The target is the calponin-homology domain of mouse filamin-B: KIQQNTFTRWCNEHLKCVNKRIGNLQTDLSDGLRLIALLEVLSQKRMHHKYHQRPTFRQMKLENVSVALEFLDHESIKLVSIDSKAIVDGNLKLILGLVWTLILHYS

The starting binder is a nanobody, numbered sequentially rather than by an antibody scheme: ELQLVESGGGLVQAGGSLTVSCAASGRTFSDLYLAWSRQAPGKERELVAGINTDGRTIYADTVKGRFTISRDNAKNTLYLQMNSLKPEDTAMYYCAALYVSDGPGPYWELYWGQGTQVTVSG

Structure prediction before any mutation:
Amino acid sequence: KIQQNTFTRWCNEHLKCVNKRIGNLQTDLSDGLRLIALLEVLSQKRMHHKYHQRPTFRQMKLENVSVALEFLDHESIKLVSIDSKAIVDGNLKLILGLVWTLILHYS
Amino acid sequence: ELQLVESGGGLVQAGGSLTVSCAASGRTFSDLYLAWSRQAPGKERELVAGINTDGRTIYADTVKGRFTISRDNAKNTLYLQMNSLKPEDTAMYYCAALYVSDGPGPYWELYWGQGTQVTVSG
Repeated sequence: KIQQNTFTRWCNEHLKCVNKRIGNLQTDLSDGLRLIALLEVLSQKRMHHKYHQRPTFRQMKLENVSVALEFLDHESIKLVSIDSKAIVDGNLKLILGLVWTLILHYS
Repeated sequence: ELQLVESGGGLVQAGGSLTVSCAASGRTFSDLYLAWSRQAPGKERELVAGINTDGRTIYADTVKGRFTISRDNAKNTLYLQMNSLKPEDTAMYYCAALYVSDGPGPYWELYWGQGTQVTVSG
């Protein structure tokens, strides 16, 4: 869809300075690493908590995404309707809503 | 070119209700991602609520259960119904729209209205 392609391009504009890329927005945020990288680029800050550099298991992926969502809460983005399970499982509609939130906050 | 015009702001007592509206023109309204943001004096602009092209909604935690975002595609109008208002809801409220394109030129364009002031006293 046009929305997915556009939001993917927006993310990649920011991620290229850290040599990361999203090919499929629905699946590529599932381990939390590119979401964390995007947030650190957008905010110019670091995550508040440690996270898994090699998240091979689902629980590790959930924990990484949770670190990212907690960071957003600290950034005065107080949207709590998006949870880590939705991102890890590739819920595209919720992922697009998250990216829309980031566009609004950091633009 | 998309134009956004907010209206309906005003002074309201704490515990009261108010609806603000945003009229859009210049693009196909049903294709827009829409949102309300607000900015209180001395604070950063913050997202209040969003509504996707398919009608699905997102709310800031501070307003969930009190505010309702809605869209009327026939009238090209975005609404924010604000109930149980608190003094901390006092802010300039801005309508925002994202137009998404796959053609030549910018792939996305973010538009803001001029804002409408909401003041909650008491």

The site spans two helical stretches of the target, Ile2 to Glu13 and Lys93 to Leu104, along with Ser107 and a loop from Lys78 to Ile82. All structures and effects on binding here are computational predictions, not measurements. Each mutant is made from the parent, the best binder so far, and compared with it.

Should we worry that Ile58→Tyr with Leu98→Asn might wreck binding? Yes, binding is predicted to worsen greatly. In the parent, Leu98 of CDR3 rests against target Phe7, while Ile58 of CDR2 grazes target Ser81 and Thr101. The mutant cannot be placed reliably, so losing a hydrophobic contact is only a possible cause.

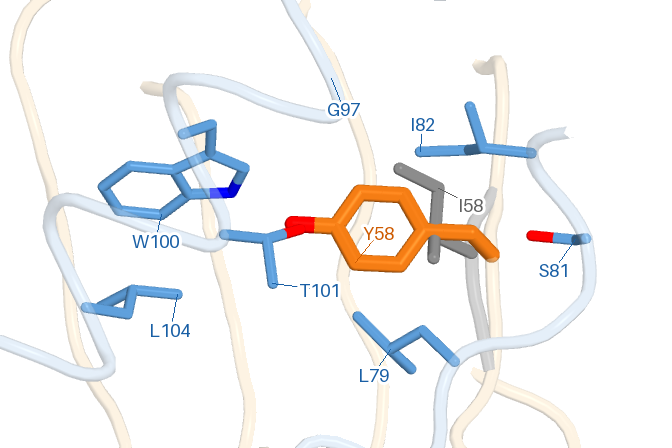
Ile58→Tyr is overlaid on the parent's pose near target Ser81 and Thr101, with the old side chain gray, the new orange and target residues blue. In every panel, a dashed line is a polar contact in that particular model; some don't hold up in repeat predictions, and the text doesn't count them.

Does Leu98→Gln with Leu110→Gln loosen the binder's hold? Yes, the predicted hold is much weaker. Both CDR3 leucines become polar, one beside target Phe7 and the other near target Ile103 and Leu104. Amides may suit this greasy surface poorly, though no dependable pose emerges.

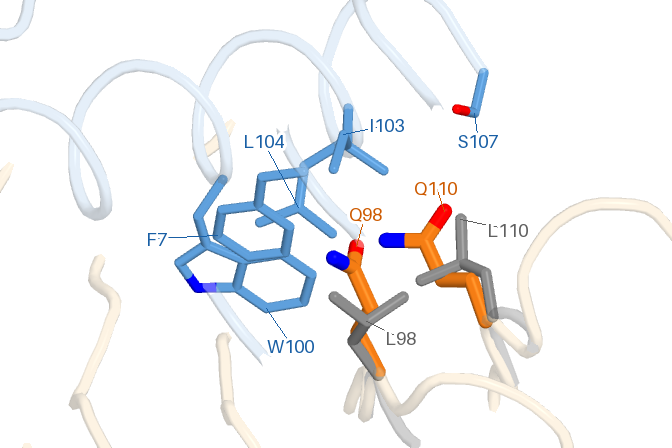
Leu98→Gln and Leu110→Gln are overlaid on the parent's pose near target Phe7, Ile103 and Leu104.

Will the target be bound less tightly after Leu98→Phe and Val100→His? Yes, less tightly, by prediction. Rings replace the CDR3 side chains that meet target Phe7, Ile2 and Thr6. They may be too bulky, but the mutant's placement is uncertain.

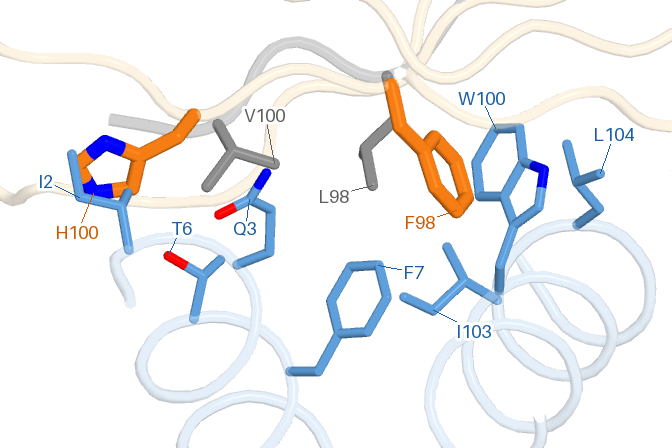
Leu98→Phe and Val100→His are overlaid on the parent's pose near target Ile2, Thr6 and Phe7.

Is binding worse or better with Arg56→Lys and Ile58→Pro? It is computed to be worse. The parent's Arg56 hydrogen-bonds to the backbone of target Lys93. Lysine might lose that bond and proline might distort CDR2, but there is no reliable pose to check.

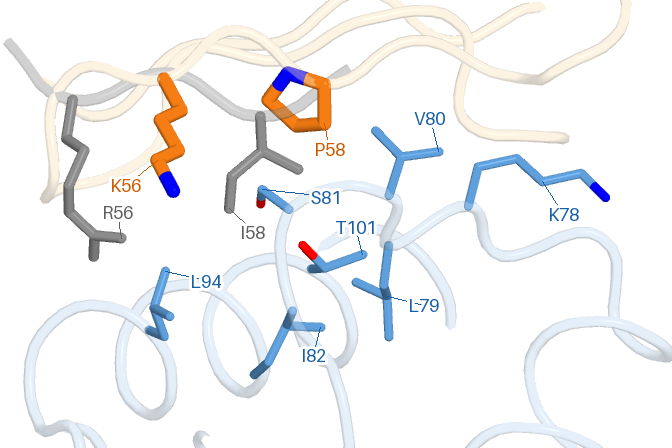
Arg56→Lys and Ile58→Pro are shown with target Leu79, Ile82 and Leu94.

Does Arg56→Val impair binding? No, it improves predicted binding, and this mutant becomes the parent. Valine gives up the bond to target Lys93 and only brushes that residue. Meanwhile, binder Thr53 and Tyr107 gain hydrogen bonds to target Gln3 and Glu13, respectively. A shorter, uncharged side chain beside the target's lysine may let the binder settle better.

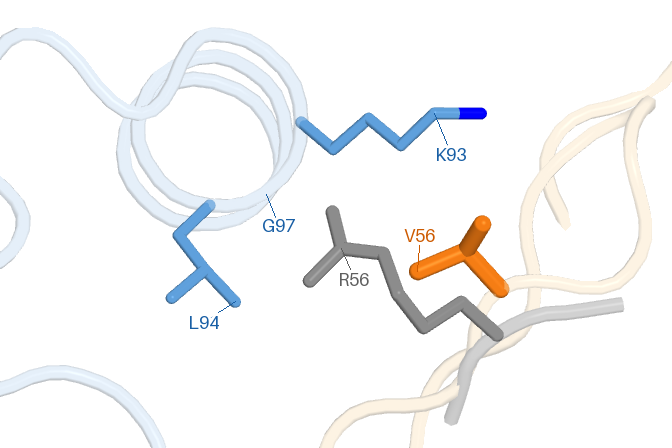
Arg56→Val is shown with target Lys93, Leu94 and Gly97.

Do Tyr33→Phe and Ser101→Asp improve the fit? Yes, modelled binding improves, and both carry forward. In CDR1, Phe33 loses tyrosine's hydrogen bond to target Gln3 but still lies against target Gln3, Phe7 and Trp100. In CDR3, Asp101 turns a faint contact with target Thr6 into a backbone hydrogen bond. Either replacement could be responsible.

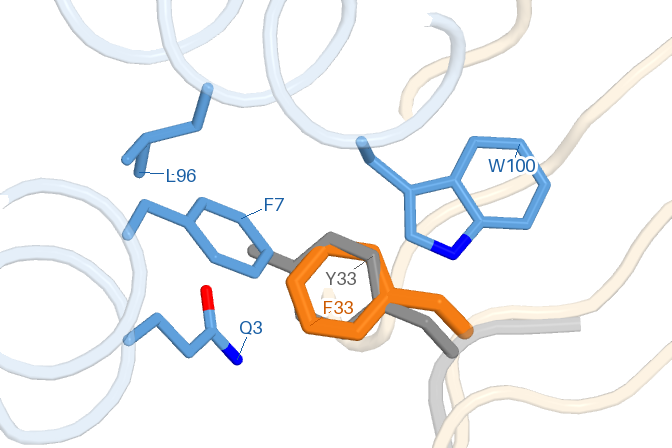
Tyr33→Phe is shown with target Gln3, Phe7 and Trp100.

Is there reason to fear Phe33→Tyr with Gly50→Gln? No, the pair is expected to enhance binding, and both enter the parent. The restored tyrosine keeps the same packing partners. Where Gly50 of CDR2 hardly reaches target Trp100, glutamine lies against it and hydrogen-bonds to target Thr101 and the backbone of target Gly97. Filling this gap plausibly helps, though it is not tested alone.

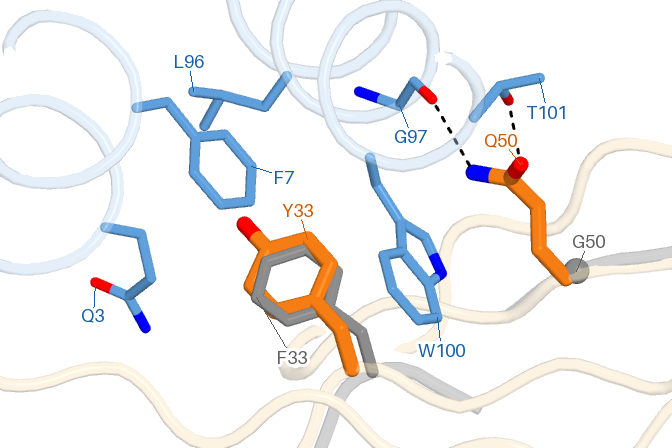
Phe33→Tyr and Gly50→Gln are shown with target Phe7, Gly97, Trp100 and Thr101.

Does Gln50→Gly with Gly105→Pro reduce the hold on the target? Yes, the computed hold drops sharply. Glutamine's packing and hydrogen bonds vanish, while position 105 in CDR3 goes from skimming target Arg9 to having no stable contact. This supports a role for Gln50, although proline could also bend its loop unfavorably.

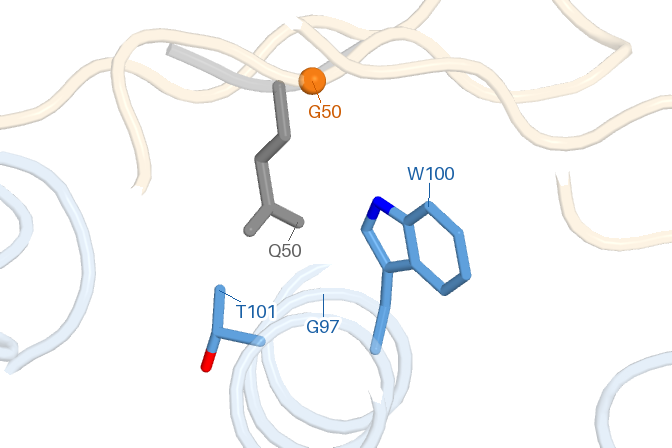
Gln50→Gly is shown with target Gly97, Trp100 and Thr101.

Will binding be less tight after Val56→Arg and Tyr107→Ser? Yes, it is predicted to be far less tight. Arginine keeps valine's contact with target Lys93 and adds target Leu94, but brings back a positive charge. In CDR3, serine gives up tyrosine's packing along target Thr6, Arg9, Trp10 and Glu13, and its hydrogen bonds to the last two.

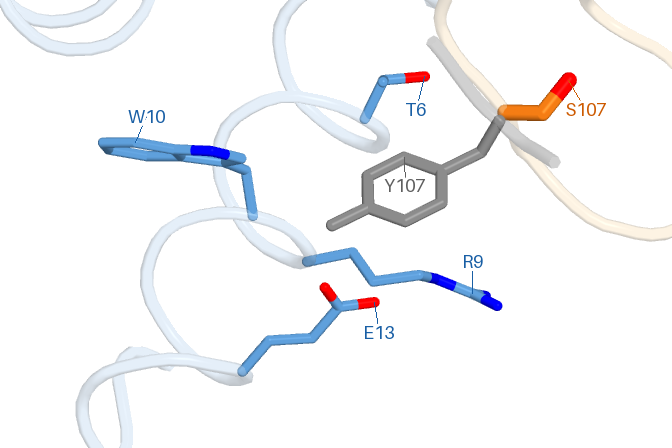
Tyr107→Ser is shown with target Thr6, Arg9, Trp10 and Glu13.

Is binding worse or better with Tyr107→Ser alone? Neither: predicted binding is about the same, and the parent stays. The same tyrosine contacts disappear, so they seem dispensable, perhaps because binder Trp108 now leans on target Thr6. The previous loss therefore probably comes from Arg56, alone or combined with the serine.

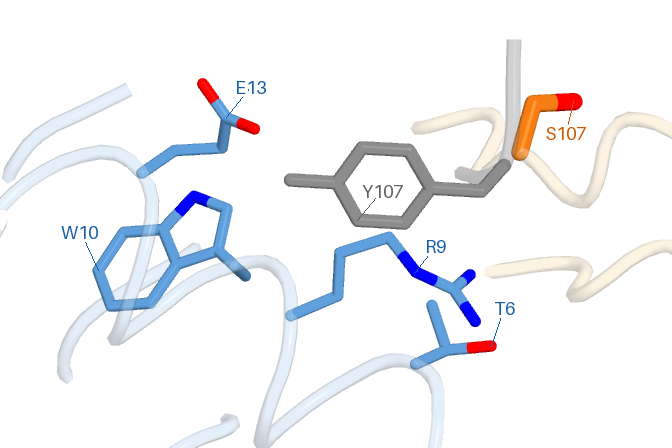
The single Tyr107→Ser replacement is shown with target Thr6, Arg9, Trp10 and Glu13.

Does Leu34→Phe impair binding? No, computed binding improves, making this the new parent. Either residue at this CDR1 position makes a backbone hydrogen bond to target Trp100, and a salt bridge from binder Asp54 to target Lys93 is lost. The contacts do not explain the gain.

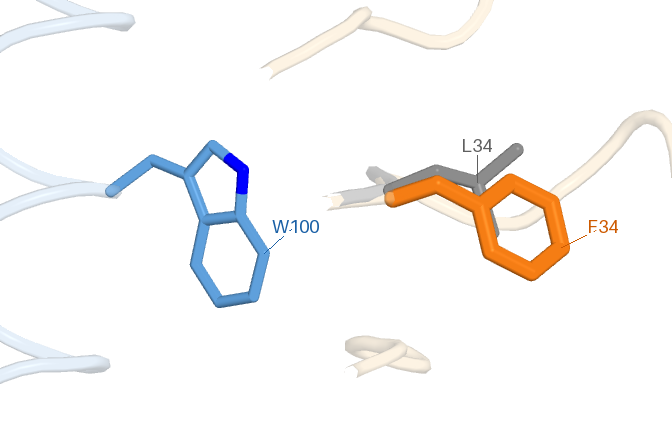
Leu34→Phe is shown with target Trp100.

Does Ile58→Ser improve complementarity? No, predicted binding worsens greatly. In this parent, isoleucine nestles among target Leu79, Ile82, Leu94 and Gly97, whereas serine only skims target Leu79 and Ser81. A small polar group probably leaves that hydrophobic patch unfilled.

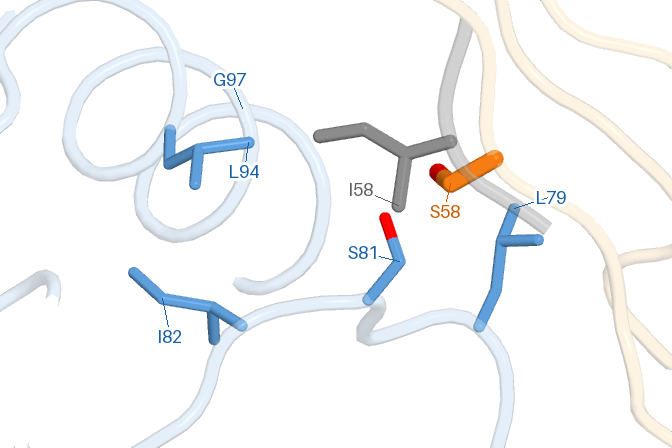
Ile58→Ser is shown with target Leu79, Ile82, Leu94 and Gly97.

Should Tyr59→Arg with Leu98→Pro worry us? Yes, binding is predicted to be far worse. Tyr59 of CDR2 pairs backbone to backbone with target Val80, a hydrogen bond missing with arginine. Proline keeps leucine's contacts with target Phe7 and Trp100 but loses target Ile103. Either loss could matter.

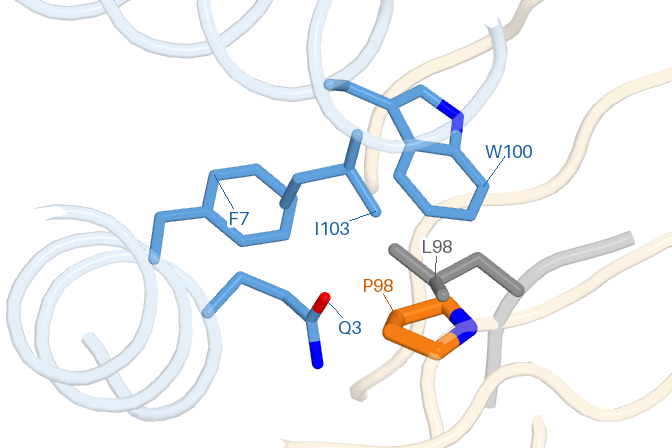
Leu98→Pro is shown with target Phe7, Trp100 and Ile103.

Do Ala97→Thr and Asp102→Leu weaken the hold? Yes, the modelled hold is much reduced. Before and after, these CDR3 positions respectively graze target Trp100 and rest on target Ile2. Binder Tyr107 loses packing, which may signal a shifted loop, but the direct contacts offer no explanation.

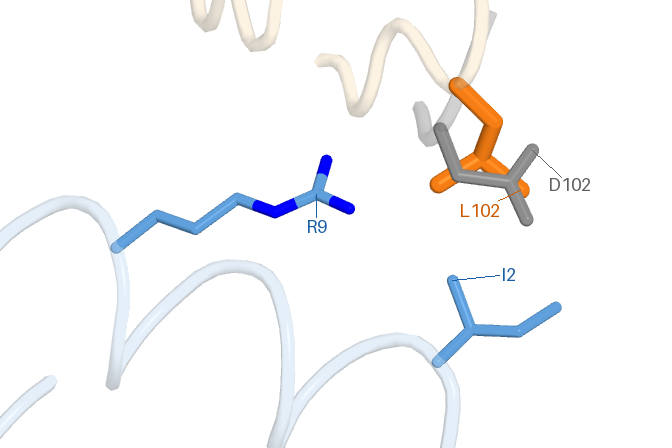
Asp102→Leu is shown with target Ile2 and Arg9.

Will the target be held less tightly after Ile58→Leu and Trp108→Phe? Yes, far less tightly, by prediction. Leucine, branched differently, trades target Leu94 for Ser81. In CDR3, phenylalanine still meets target Trp10 but no longer reaches target Ile103 and Ser107. Staying hydrophobic seems insufficient at one or both positions.

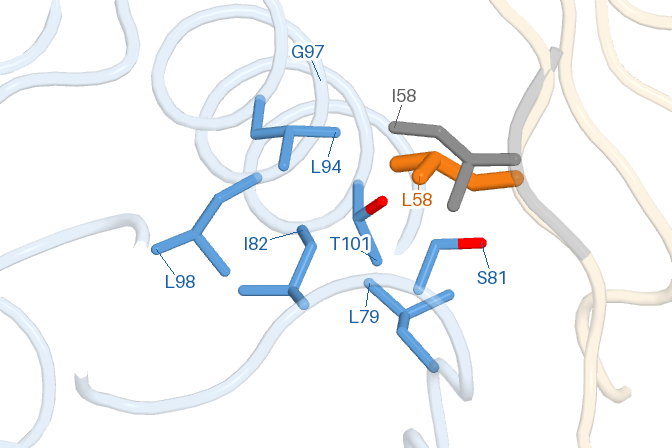
Ile58→Leu is shown with target Leu79, Ser81, Ile82 and Leu94.

Is binding worse or better with Asp102→Val and Trp108→Gln? It is computed to be much worse. Valine loses aspartate's contact with target Ile2, and of tryptophan's partners glutamine retains only target Trp10. The broad ring may be needed to bridge the helices, though the pairing leaves that unproven.

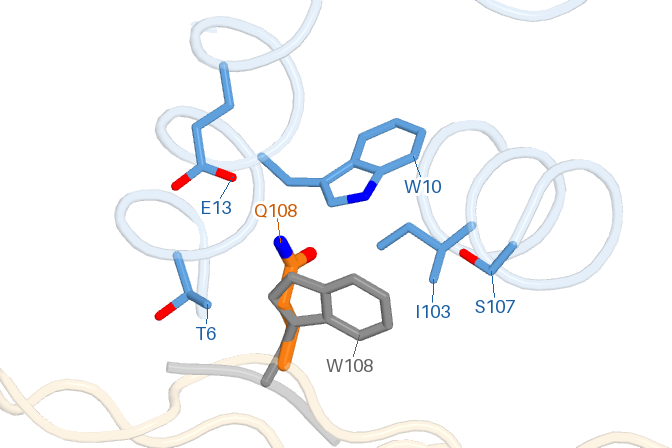
Trp108→Gln is shown with target Trp10, Ile103 and Ser107.

Does Tyr33→His impair binding? Yes, predicted binding is impaired. Histidine still touches target Gln3 and Trp100 but loses target Phe7. Its smaller, more polar ring probably fills this aromatic cluster less well.

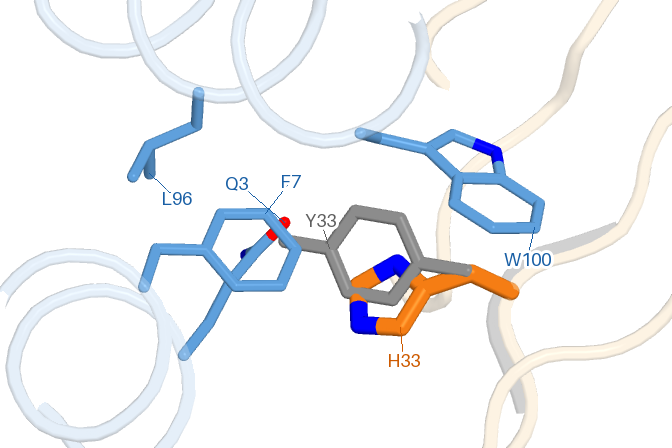
Tyr33→His is shown with target Gln3, Phe7 and Trp100.

Do Asp102→Tyr and Tyr107→Phe improve the fit? No, modelled binding worsens greatly. Position 102 still meets target Ile2. Lacking the hydroxyl, Phe107 keeps target Thr6 and Arg9 but loses its packing and hydrogen bonds with target Trp10 and Glu13. Since serine is tolerated here in an earlier parent, suspicion leans toward replacing Asp102.

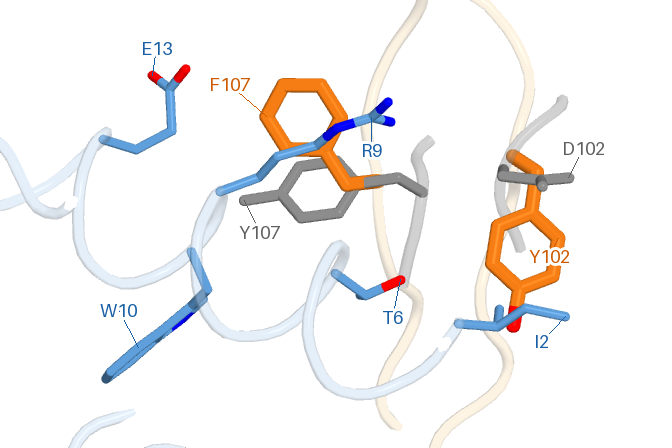
Asp102→Tyr and Tyr107→Phe are shown with target Ile2, Arg9, Trp10 and Glu13.

The best design overall carries Leu34→Phe, Gly50→Gln, Arg56→Val and Ser101→Asp. It has a confidently modelled interface and is predicted to bind far better than the start: ELQLVESGGGLVQAGGSLTVSCAASGRTFSDLYFAWSRQAPGKERELVAQINTDGVTIYADTVKGRFTISRDNAKNTLYLQMNSLKPEDTAMYYCAALYVDDGPGPYWELYWGQGTQVTVSG

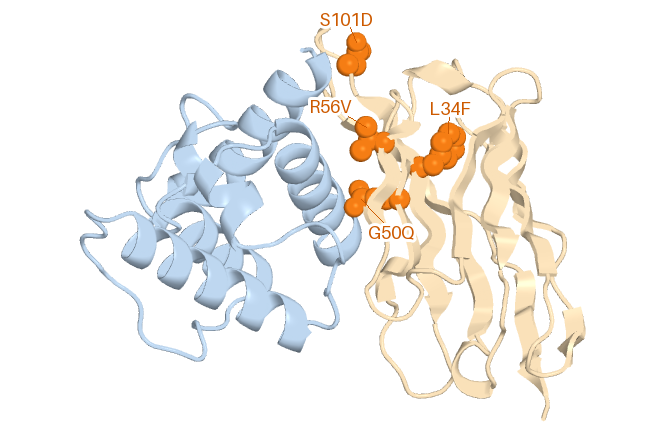
The final complex shows the target in pale blue, the binder in pale orange and side chains that differ from the start as orange spheres.

The predictions favor a binder that covers the surface around target Phe7 and Trp100, with tyrosine or phenylalanine at position 33, and fills the patch at target Leu79, Ile82 and Leu94 with Ile58. They prefer valine to arginine at position 56, beside target Lys93, and phenylalanine to leucine at position 34, for unclear reasons.

On the weaker evidence of paired replacements, they also favor Gln50 hydrogen-bonding to target Gly97 and Thr101, Leu98 against target Phe7, Trp108 spanning target Trp10 and Ile103, the backbone pairing of Tyr59 with target Val80, and aspartates at 101 and 102. Binder Tyr107 appears less important than its contacts suggest. The predictions argue against small or polar side chains at the main hydrophobic contacts, and every mutant that adds a proline to a binding loop fares worse, though none tests it alone.